Side-chain choices in a minibinder against BlaI

The starting design was a 64-residue, three-helix minibinder modelled against the regulatory protein BlaI from Eubacteriales. Every structure and binding outcome described here was computed rather than measured.

Target sequence: MEKRQLSDSELELMRVIWSRGGRARFAQVMEALAGQGKDWKANTVLTFLSRLVEKEMLAVEKNGRLNVYVALLREEDYADQQTRSFLDRVYGGNAGRLVSSLLKQDCLTAEDLDELKAFWEKGGKA

Starting design: SSRAAVFILQLFRTATARELASVLDDIDREMREHPGSRRLVSKGKAIYAIMKPIYDAAVEREAQ

The two are predicted to dock like this:
């Protein structure tokens, strides 16, 4: 499965669409962005949506006269792909080396440790 | 940082008992190799304590 590299703006749009159950019309995307205080122009958003279709992150479905943008991956699946890709590129899939490197470089904050603890206490894997 | 935590969280969603054992072993090794580093040892112990129960559960699951 090839990696899908997204810009910050593209990822923001994917999160909007994921938060709506993975399906959204253009007007719904614009409404959600405005509700978040974003001042993105319509042409800019349309450009990013088109790039996401080209990257196979979205598909376009017709619903009457209106296009519906449909996410082709769940957010969890995208996050899994990014983690596996990073492990493969940097650590050759050796998770122990990744964690020990983060410890040695002191990259984990107290907040990070609290987040890890909360995640695993909630059953981490569901 | 939050990014580091995100990578660790994603790693452990599907980790096998063997992968978790490797992580626990590497944490132990770093602590043994840097015993004077209070921050490394403290954080290593914290991560180890979080992961050990998950490792034990993975071992039990795979034994079935």
């Amino acid at each position: 499965m090839e990696k899908r590299q997204l810009s910050d703006s593209e990822l923001e749009l994917m999160r909007v669409i994921w938060s709506r159950g993975g399906r959204a019309r253009f007007a719904q995307v614009m409404e959600a962005l405005a509700g978040q205080g974003k001042d993105w122009k319509a042409n800019t958003v349309l450009t990013f949506l088109s790039r996401l279709v080209e990257k196979e992150m979205l598909a376009v479905e017709k619903n009457g006269r209106l296009n519906v943008y449909v996410a082709l991956l769940r957010e969890e699946d995208y996050a899994d792909q990014q983690t596996r890709s990073f492990l493969d590129r940097v650590y050759g899939g050796n998770a122990g080396r990744l964690v020990s490197s983060l410890l040695k470089q002191d990259c984990l904050t107290a907040e990070d440790l609290d987040e890890l603890k909360a995640f695993w206490e909630k059953g981490g894997k569901a | 940082s939050s990014r580091a935590a995100v990578f660790i969280l994603q790693l452990f969603r599907t980790a096998t008992a063997r992968e978790l054992a490797s992580v626990l072993d590497d944490i132990d090794r770093e602590m043994r190799e840097h015993p004077g580093s209070r921050r490394l040892v403290s954080k290593g112990k914290a991560i180890y304590a979080i992961m050990k129960p998950i490792y034990d559960a993975a071992v039990e699951r795979e034994a079935q």

Binder helix 1 laid Ala4, Ile8 and Phe12 against a hydrophobic target surface that included Val99, Leu102, Leu116 and Trp120. Helix 2 covered target Ala95, Val99 and Leu103 with Val23 and Ile27, while helix 3 ran from salt bridges with target Asp106 to a contact with Trp120. Throughout, residues numbered above 64 belong to the target and the rest to the binder. Each design was compared with the best one so far, called the parent sequence.

1. The first design put asparagine in place of Ser2, a loop residue with a backbone hydrogen bond to target Asp112. The mutation was predicted to preserve the affinity of the parent sequence, which stayed unchanged. Asn2 made the same bond, probably because a backbone interaction depends little on the side chain.

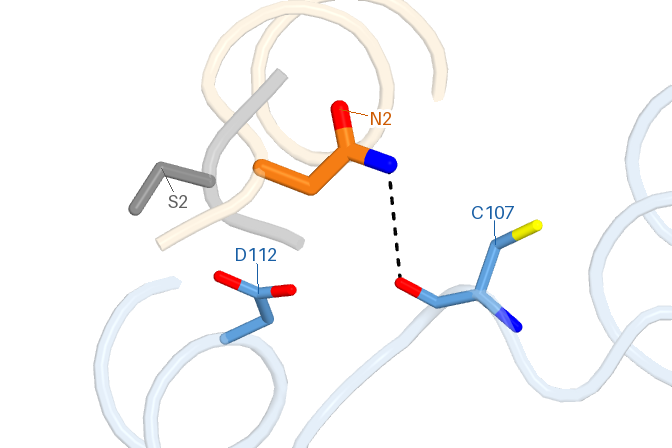
Asparagine (orange) in place of Ser2 (gray), with target Cys107 and Asp112 in blue. Here and below, any dashes link polar atoms that lie close in one sampled model; the text counts only contacts that most of the models share.

2. This design combined lysine in place of Leu9, leucine in place of Ile47 and valine in place of Ile54. Leu9 in helix 1 had touched target Glu115, Leu116 and Phe119; in helix 3, Ile47 had met Leu108 and Leu113, and Ile54 had met Trp120. One would expect this variant to bind far more tightly than the parent sequence. Lys9 kept its neighbours and added a salt bridge to Glu115, Leu47 lay against Leu103 and Leu113, and Val54 stayed on Trp120. Lysine plausibly suited a site with both nonpolar and acidic groups, although no mutation was tested alone. All three were carried forward.

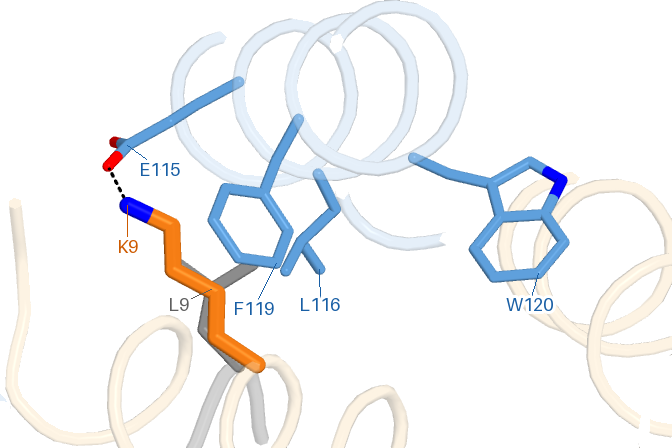
Lysine in place of Leu9, with target Glu115, Leu116, Phe119 and Trp120.

3. Lysine was put in place of Ala4, which sat in helix 1 against target Leu102, Cys107 and Leu108. After this mutation, the binder showed a predicted loss in affinity relative to the parent sequence. Lys4 no longer touched Leu108, suggesting that a long, charged side chain fitted this nonpolar spot poorly.

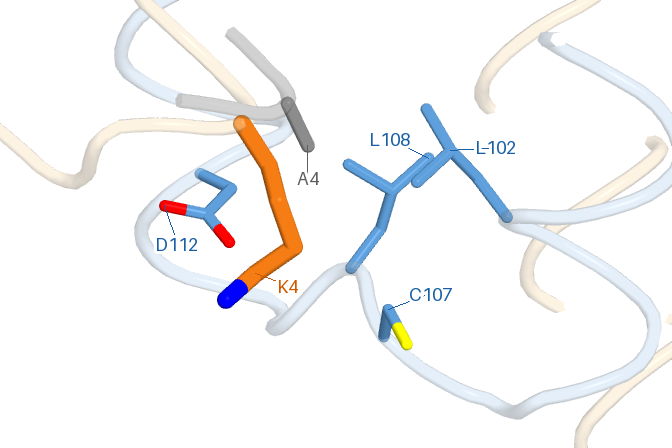
Lysine in place of Ala4, with target Leu102, Cys107, Leu108 and Asp112.

4. Serine went in place of Gln10, a helix 1 residue resting on target Asp80 and Thr83. In the predictions, this variant seemed to bind more strongly than the parent sequence. Ser10 kept both contacts and hydrogen-bonded to Asp80, which binder Thr14 now also touched. The short side chain probably placed its hydroxyl well for the carboxylate. The mutation was kept.

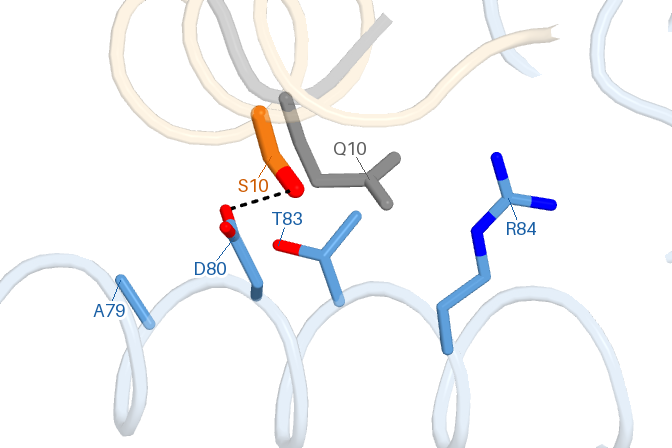
Serine in place of Gln10, with target Ala79, Asp80, Thr83 and Arg84.

5. Next came alanine in place of Val54, which touched target Trp120 from helix 3. The mutation was predicted to leave affinity about level with the parent sequence and was not adopted. Ala54 still reached the ring, so a methyl group apparently sufficed.

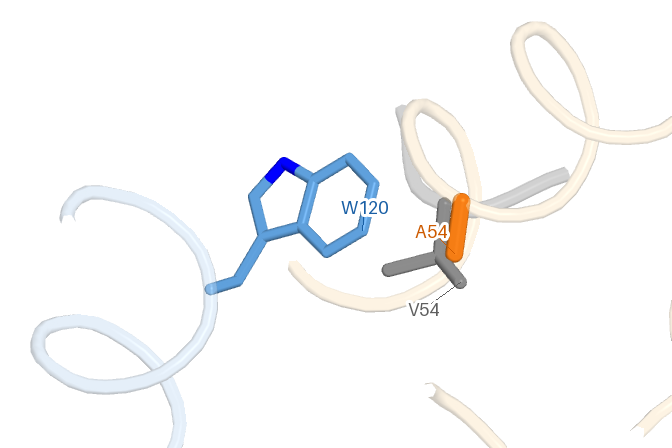
Alanine in place of Val54, beside target Trp120.

6. This design had leucine in place of Ala4 and, in helix 3, glutamate in place of Leu40 and methionine in place of Ala57. Ala4 had touched target Leu102, Cys107 and Leu108, Leu40 had met Lys104, and Ala57 had met Trp120. One would expect much weaker binding than with the parent sequence. Leu4 and Met57 kept those partners, but Glu40 sat near the like charge of Asp106, and binder Ile8 and Phe12 lost hydrophobic contacts. Repulsion and crowding may both have contributed.

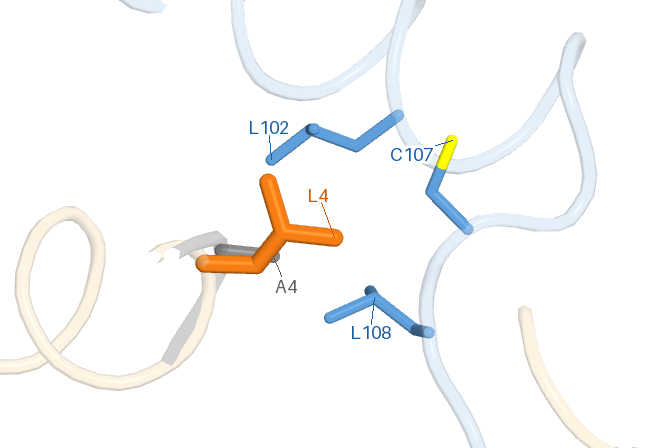
Leucine in place of Ala4, with target Leu102, Cys107 and Leu108.

7. Alanine was tried in place of Asp26, which lay in helix 2 against target Gly96 and hydrogen-bonded to the backbone of Arg97. Afterwards, the binder showed parity in computed affinity with the parent sequence, which was retained. Ala26 kept only the Gly96 contact, implying that the hydrogen bond had added little.

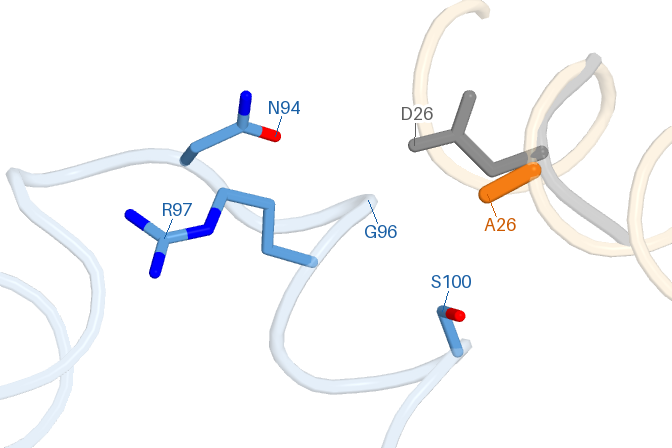
Alanine in place of Asp26, with target Asn94, Gly96, Arg97 and Ser100.

8. Threonine in place of Ser10 and isoleucine in place of Pro53 accompanied alanine in place of Asp26. Ser10 had engaged target Asp80 and Thr83, Asp26 had met Gly96 and Arg97, and Pro53 in helix 3 had only grazed Trp120. As modelled, the variant seemed to bind about as strongly as the parent sequence and was not adopted. Thr10 kept the Asp80 hydrogen bond and reached Arg84, Ile53 leaned on Trp120, and Ala26 lost the Arg97 bond. Binder Ile50 lost some packing, so gains and losses may have cancelled.

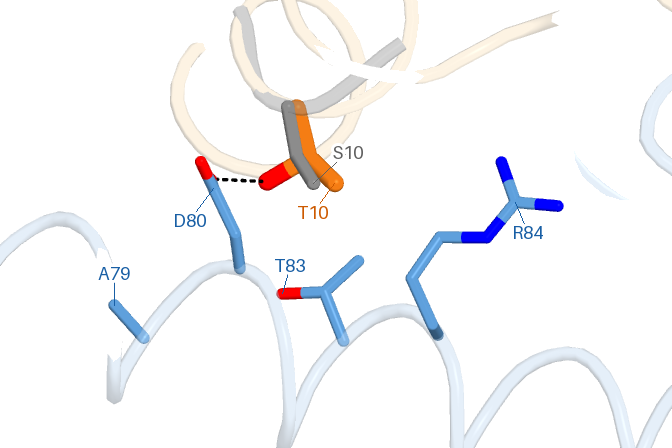
Threonine in place of Ser10, with target Ala79, Asp80, Thr83 and Arg84.

9. Leucine went in place of Lys43, a helix 3 residue that formed a salt bridge with target Asp106, hydrogen-bonded to the Leu108 backbone and touched Leu113. The mutation was predicted to preserve affinity, and the parent sequence stood. Leu43 kept only the Leu113 contact, but binder Arg39 took over the backbone bond, perhaps compensating.

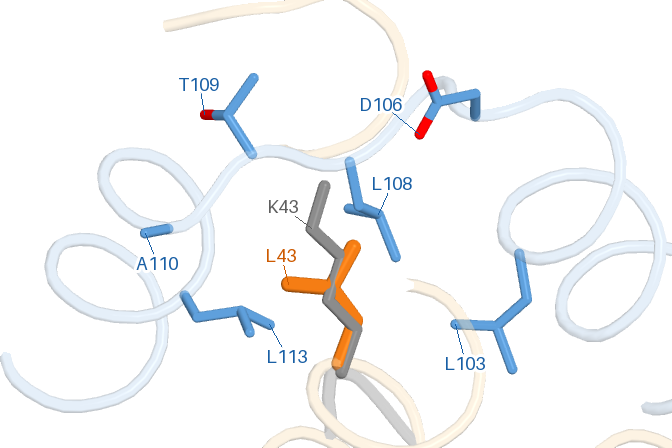
Leucine in place of Lys43, with target residues including Asp106, Leu108 and Leu113.

10. Tyrosine was put in place of Ser1, which hydrogen-bonded to target Glu115 from the binder's amino terminus. One would expect this variant to bind about as tightly as the parent sequence, which it did not replace. Tyr1 found no lasting partner, suggesting that the chain end contributed little.

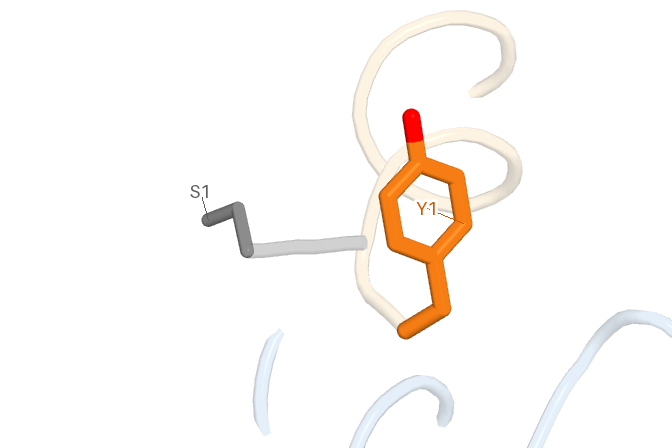
Tyrosine in place of Ser1, with the old binder overlaid on the new pose and no target residue near enough to draw.

11. This design carried arginine in place of Ser1, tyrosine in place of Ala15 and histidine in place of Arg39. Ser1 had bonded to target Glu115, loop residue Ala15 had brushed Arg84, and Arg39 in helix 3 had formed a salt bridge with Asp106. After these mutations, the binder showed a large predicted loss in affinity relative to the parent sequence. Arg1 scarcely reached Glu115, Tyr15 lay on Ala95, and His39 touched Asp106 without the salt bridge. Binder Thr14 also lost its hydrogen bond to Arg84. The missing polar interactions were a plausible cause, though no single mutation could be blamed.

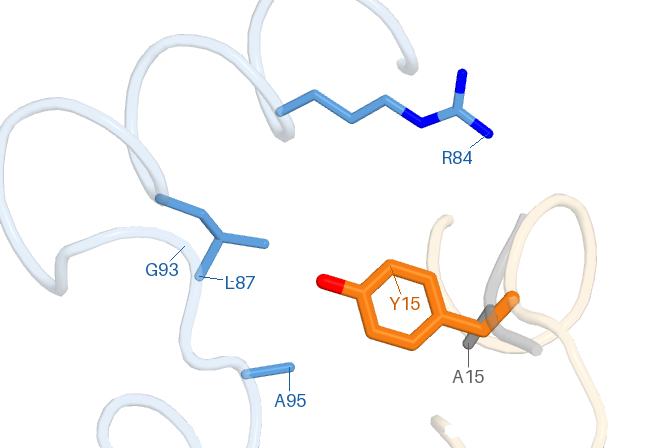
Tyrosine in place of Ala15, with target Arg84, Leu87, Gly93 and Ala95.

12. Methionine was tried in place of Phe12, which met target Leu116, Phe119 and Trp120 from helix 1. In the predictions, this variant seemed to bind more strongly than the parent sequence. Met12 kept Leu116 and Phe119 but left Trp120, so the contacts did not explain the gain; a flexible side chain may simply have fitted more easily. The mutation was carried forward.

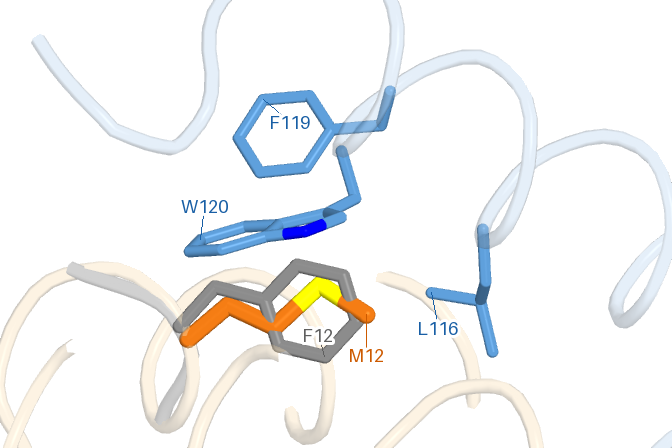
Methionine in place of Phe12, with target Leu116, Phe119 and Trp120.

13. Isoleucine went in place of Ala4, against target Leu102, Cys107 and Leu108. Compared with the parent sequence, the mutation was predicted to reduce affinity. Ile4 kept these partners, but contacts shifted elsewhere, with binder Ile8 leaving Val99 and binder Leu47 leaving Leu108. The branched side chain may have nudged the surfaces out of register.

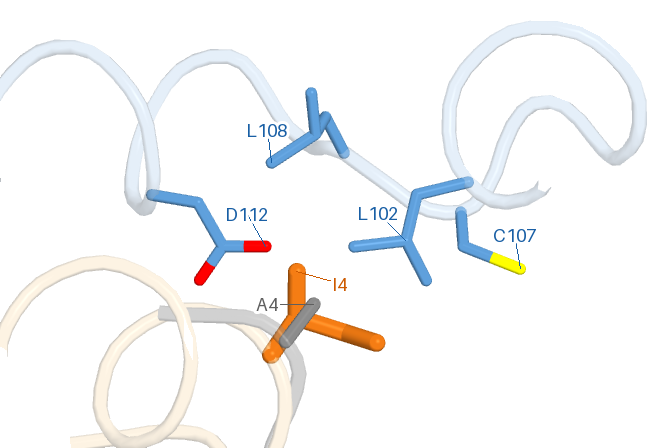
Isoleucine in place of Ala4, with target Leu102, Cys107, Leu108 and Asp112.

14. At the same site, glycine was put in place of Ala4. One would expect this variant to bind about as tightly as the parent sequence, which kept its alanine. Gly4 only skimmed target Leu102 and Leu108, so smallness appeared to matter more here than packing.

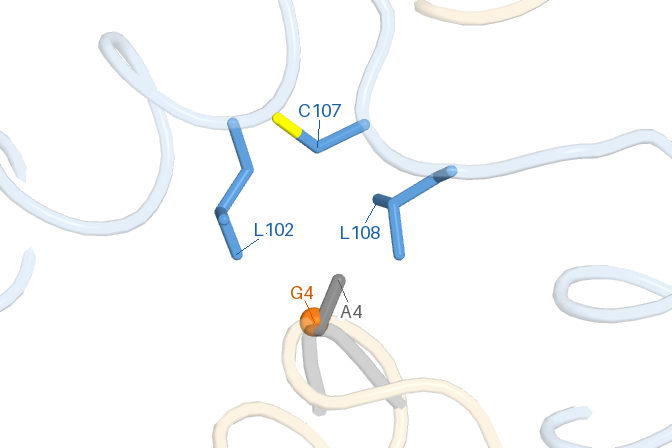
Glycine in place of Ala4, with target Leu102, Cys107 and Leu108.

15. Tyrosine was tried in place of Val23, which rested on target Ala95 and Val99 from helix 2. The binder then showed a large loss in computed affinity relative to the parent sequence. Tyr23 touched Ala95 and Gly96, while binder Ala4, Ile8 and Ser10 each lost a contact. The ring was probably too large and displaced helix 1.

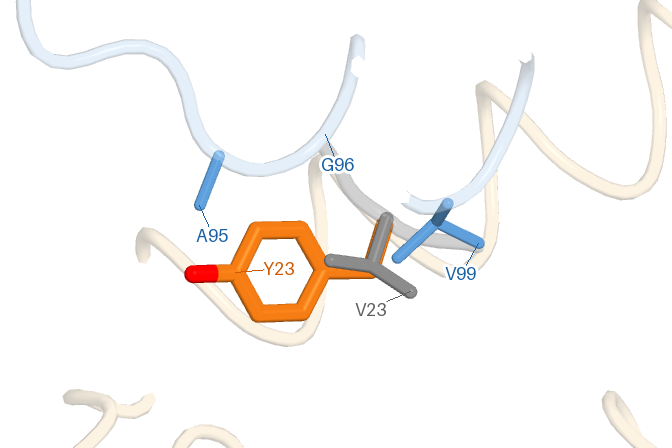
Tyrosine in place of Val23, with target Ala95, Gly96 and Val99.

16. Phenylalanine went in place of Val23, again at target Ala95 and Val99. As modelled, this variant seemed to bind far less strongly than the parent sequence. Phe23 lay against Val99 and Leu102, which lost their contacts with binder Ile8 and Ala4, respectively. With both rings faring badly, bulk was a likelier cause than tyrosine's hydroxyl.

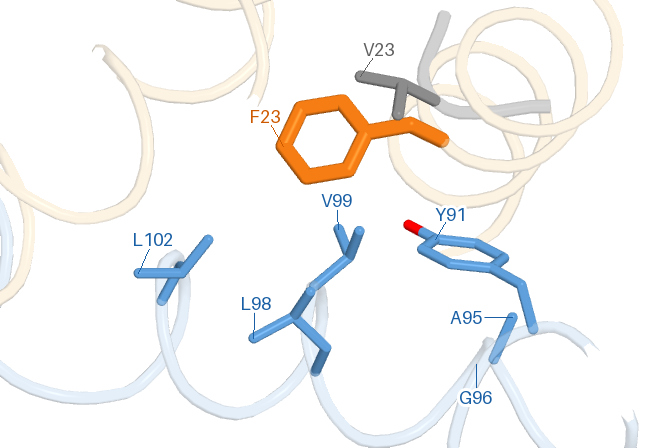
Phenylalanine in place of Val23, with target residues including Ala95, Val99 and Leu102.

17. Leucine in place of Ala4, the neighbour of target Leu102, Cys107 and Leu108, was now tested alone. It was predicted to reduce affinity compared with the parent sequence. Leu4 kept Leu102 and Cys107, but both it and binder Leu47 missed Leu108. As with lysine and isoleucine, limited room was the likely reason.

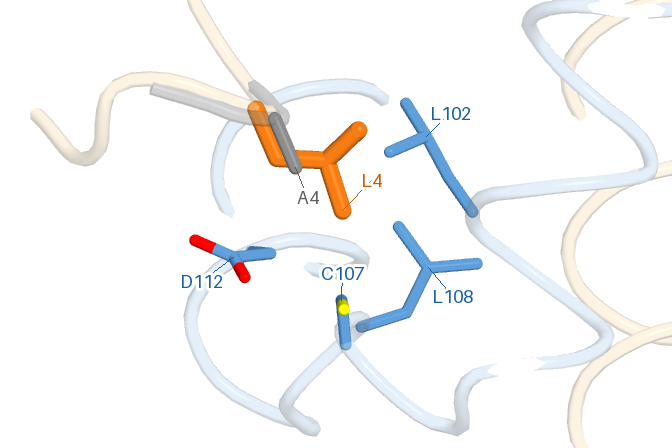
Leucine in place of Ala4, with target Leu102, Cys107, Leu108 and Asp112.

18. This design changed each helix, with tyrosine in place of Phe7, tryptophan in place of Glu19 and leucine in place of Ile50. Phe7 had touched target Thr83, Phe86 and Leu98, Glu19 had formed a salt bridge with Arg84, and Ile50 had met Leu113, Leu116 and Lys117. One would expect the variant to bind more weakly than the parent sequence. Tyr7 kept its neighbours, Trp19 traded the salt bridge for packing against Arg84, Leu87 and Ala95, and Leu50 left Leu113. Binder Thr14 also lost its bond to Arg84. Depriving that arginine of polar partners may have been costly, but the mutations were not separated.

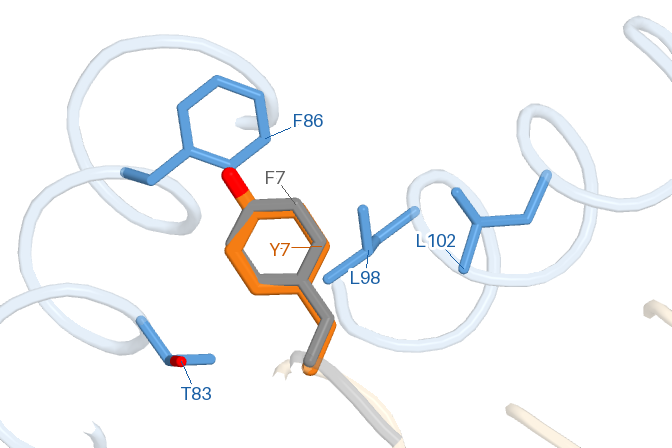
Tyrosine in place of Phe7, with target Thr83, Phe86, Leu98 and Leu102.

The best overall was design 12, which differed from the start by Lys9, Ser10, Met12, Leu47 and Val54. It was predicted to bind far better than the starting design, with a confidently modelled interface.

Final design: SSRAAVFIKSLMRTATARELASVLDDIDREMREHPGSRRLVSKGKALYAIMKPVYDAAVEREAQ

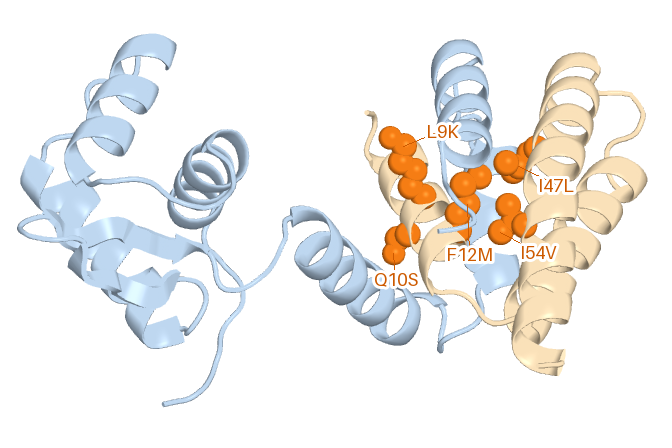
The final complex, with the target pale blue, the binder pale orange and the side chains that differ from the start as orange spheres.

Against this target, the predictions favored a closely fitted hydrophobic centre, in which binder Phe7, Ile8, Met12, Val23, Ile27, Leu47 and Ile50 covered the surface around target Leu98, Val99, Leu102, Leu113 and Leu116. They preferred alanine or glycine at position 4, compact valine at 23, and methionine over phenylalanine at 12. At the rim, they favored a small hydroxyl side chain at 10 for target Asp80. The best design also paired binder Lys9, Glu19 and Arg39 with target Glu115, Arg84 and Asp106, although none of these pairs was tested alone. Positions 1, 2, 26, 43 and 54 tolerated the single mutations tried. The predictions argued most clearly against larger side chains at 4 and aromatic rings at 23, and more tentatively against an acid near target Asp106 or the loss of the salt bridges to Asp106 and Arg84.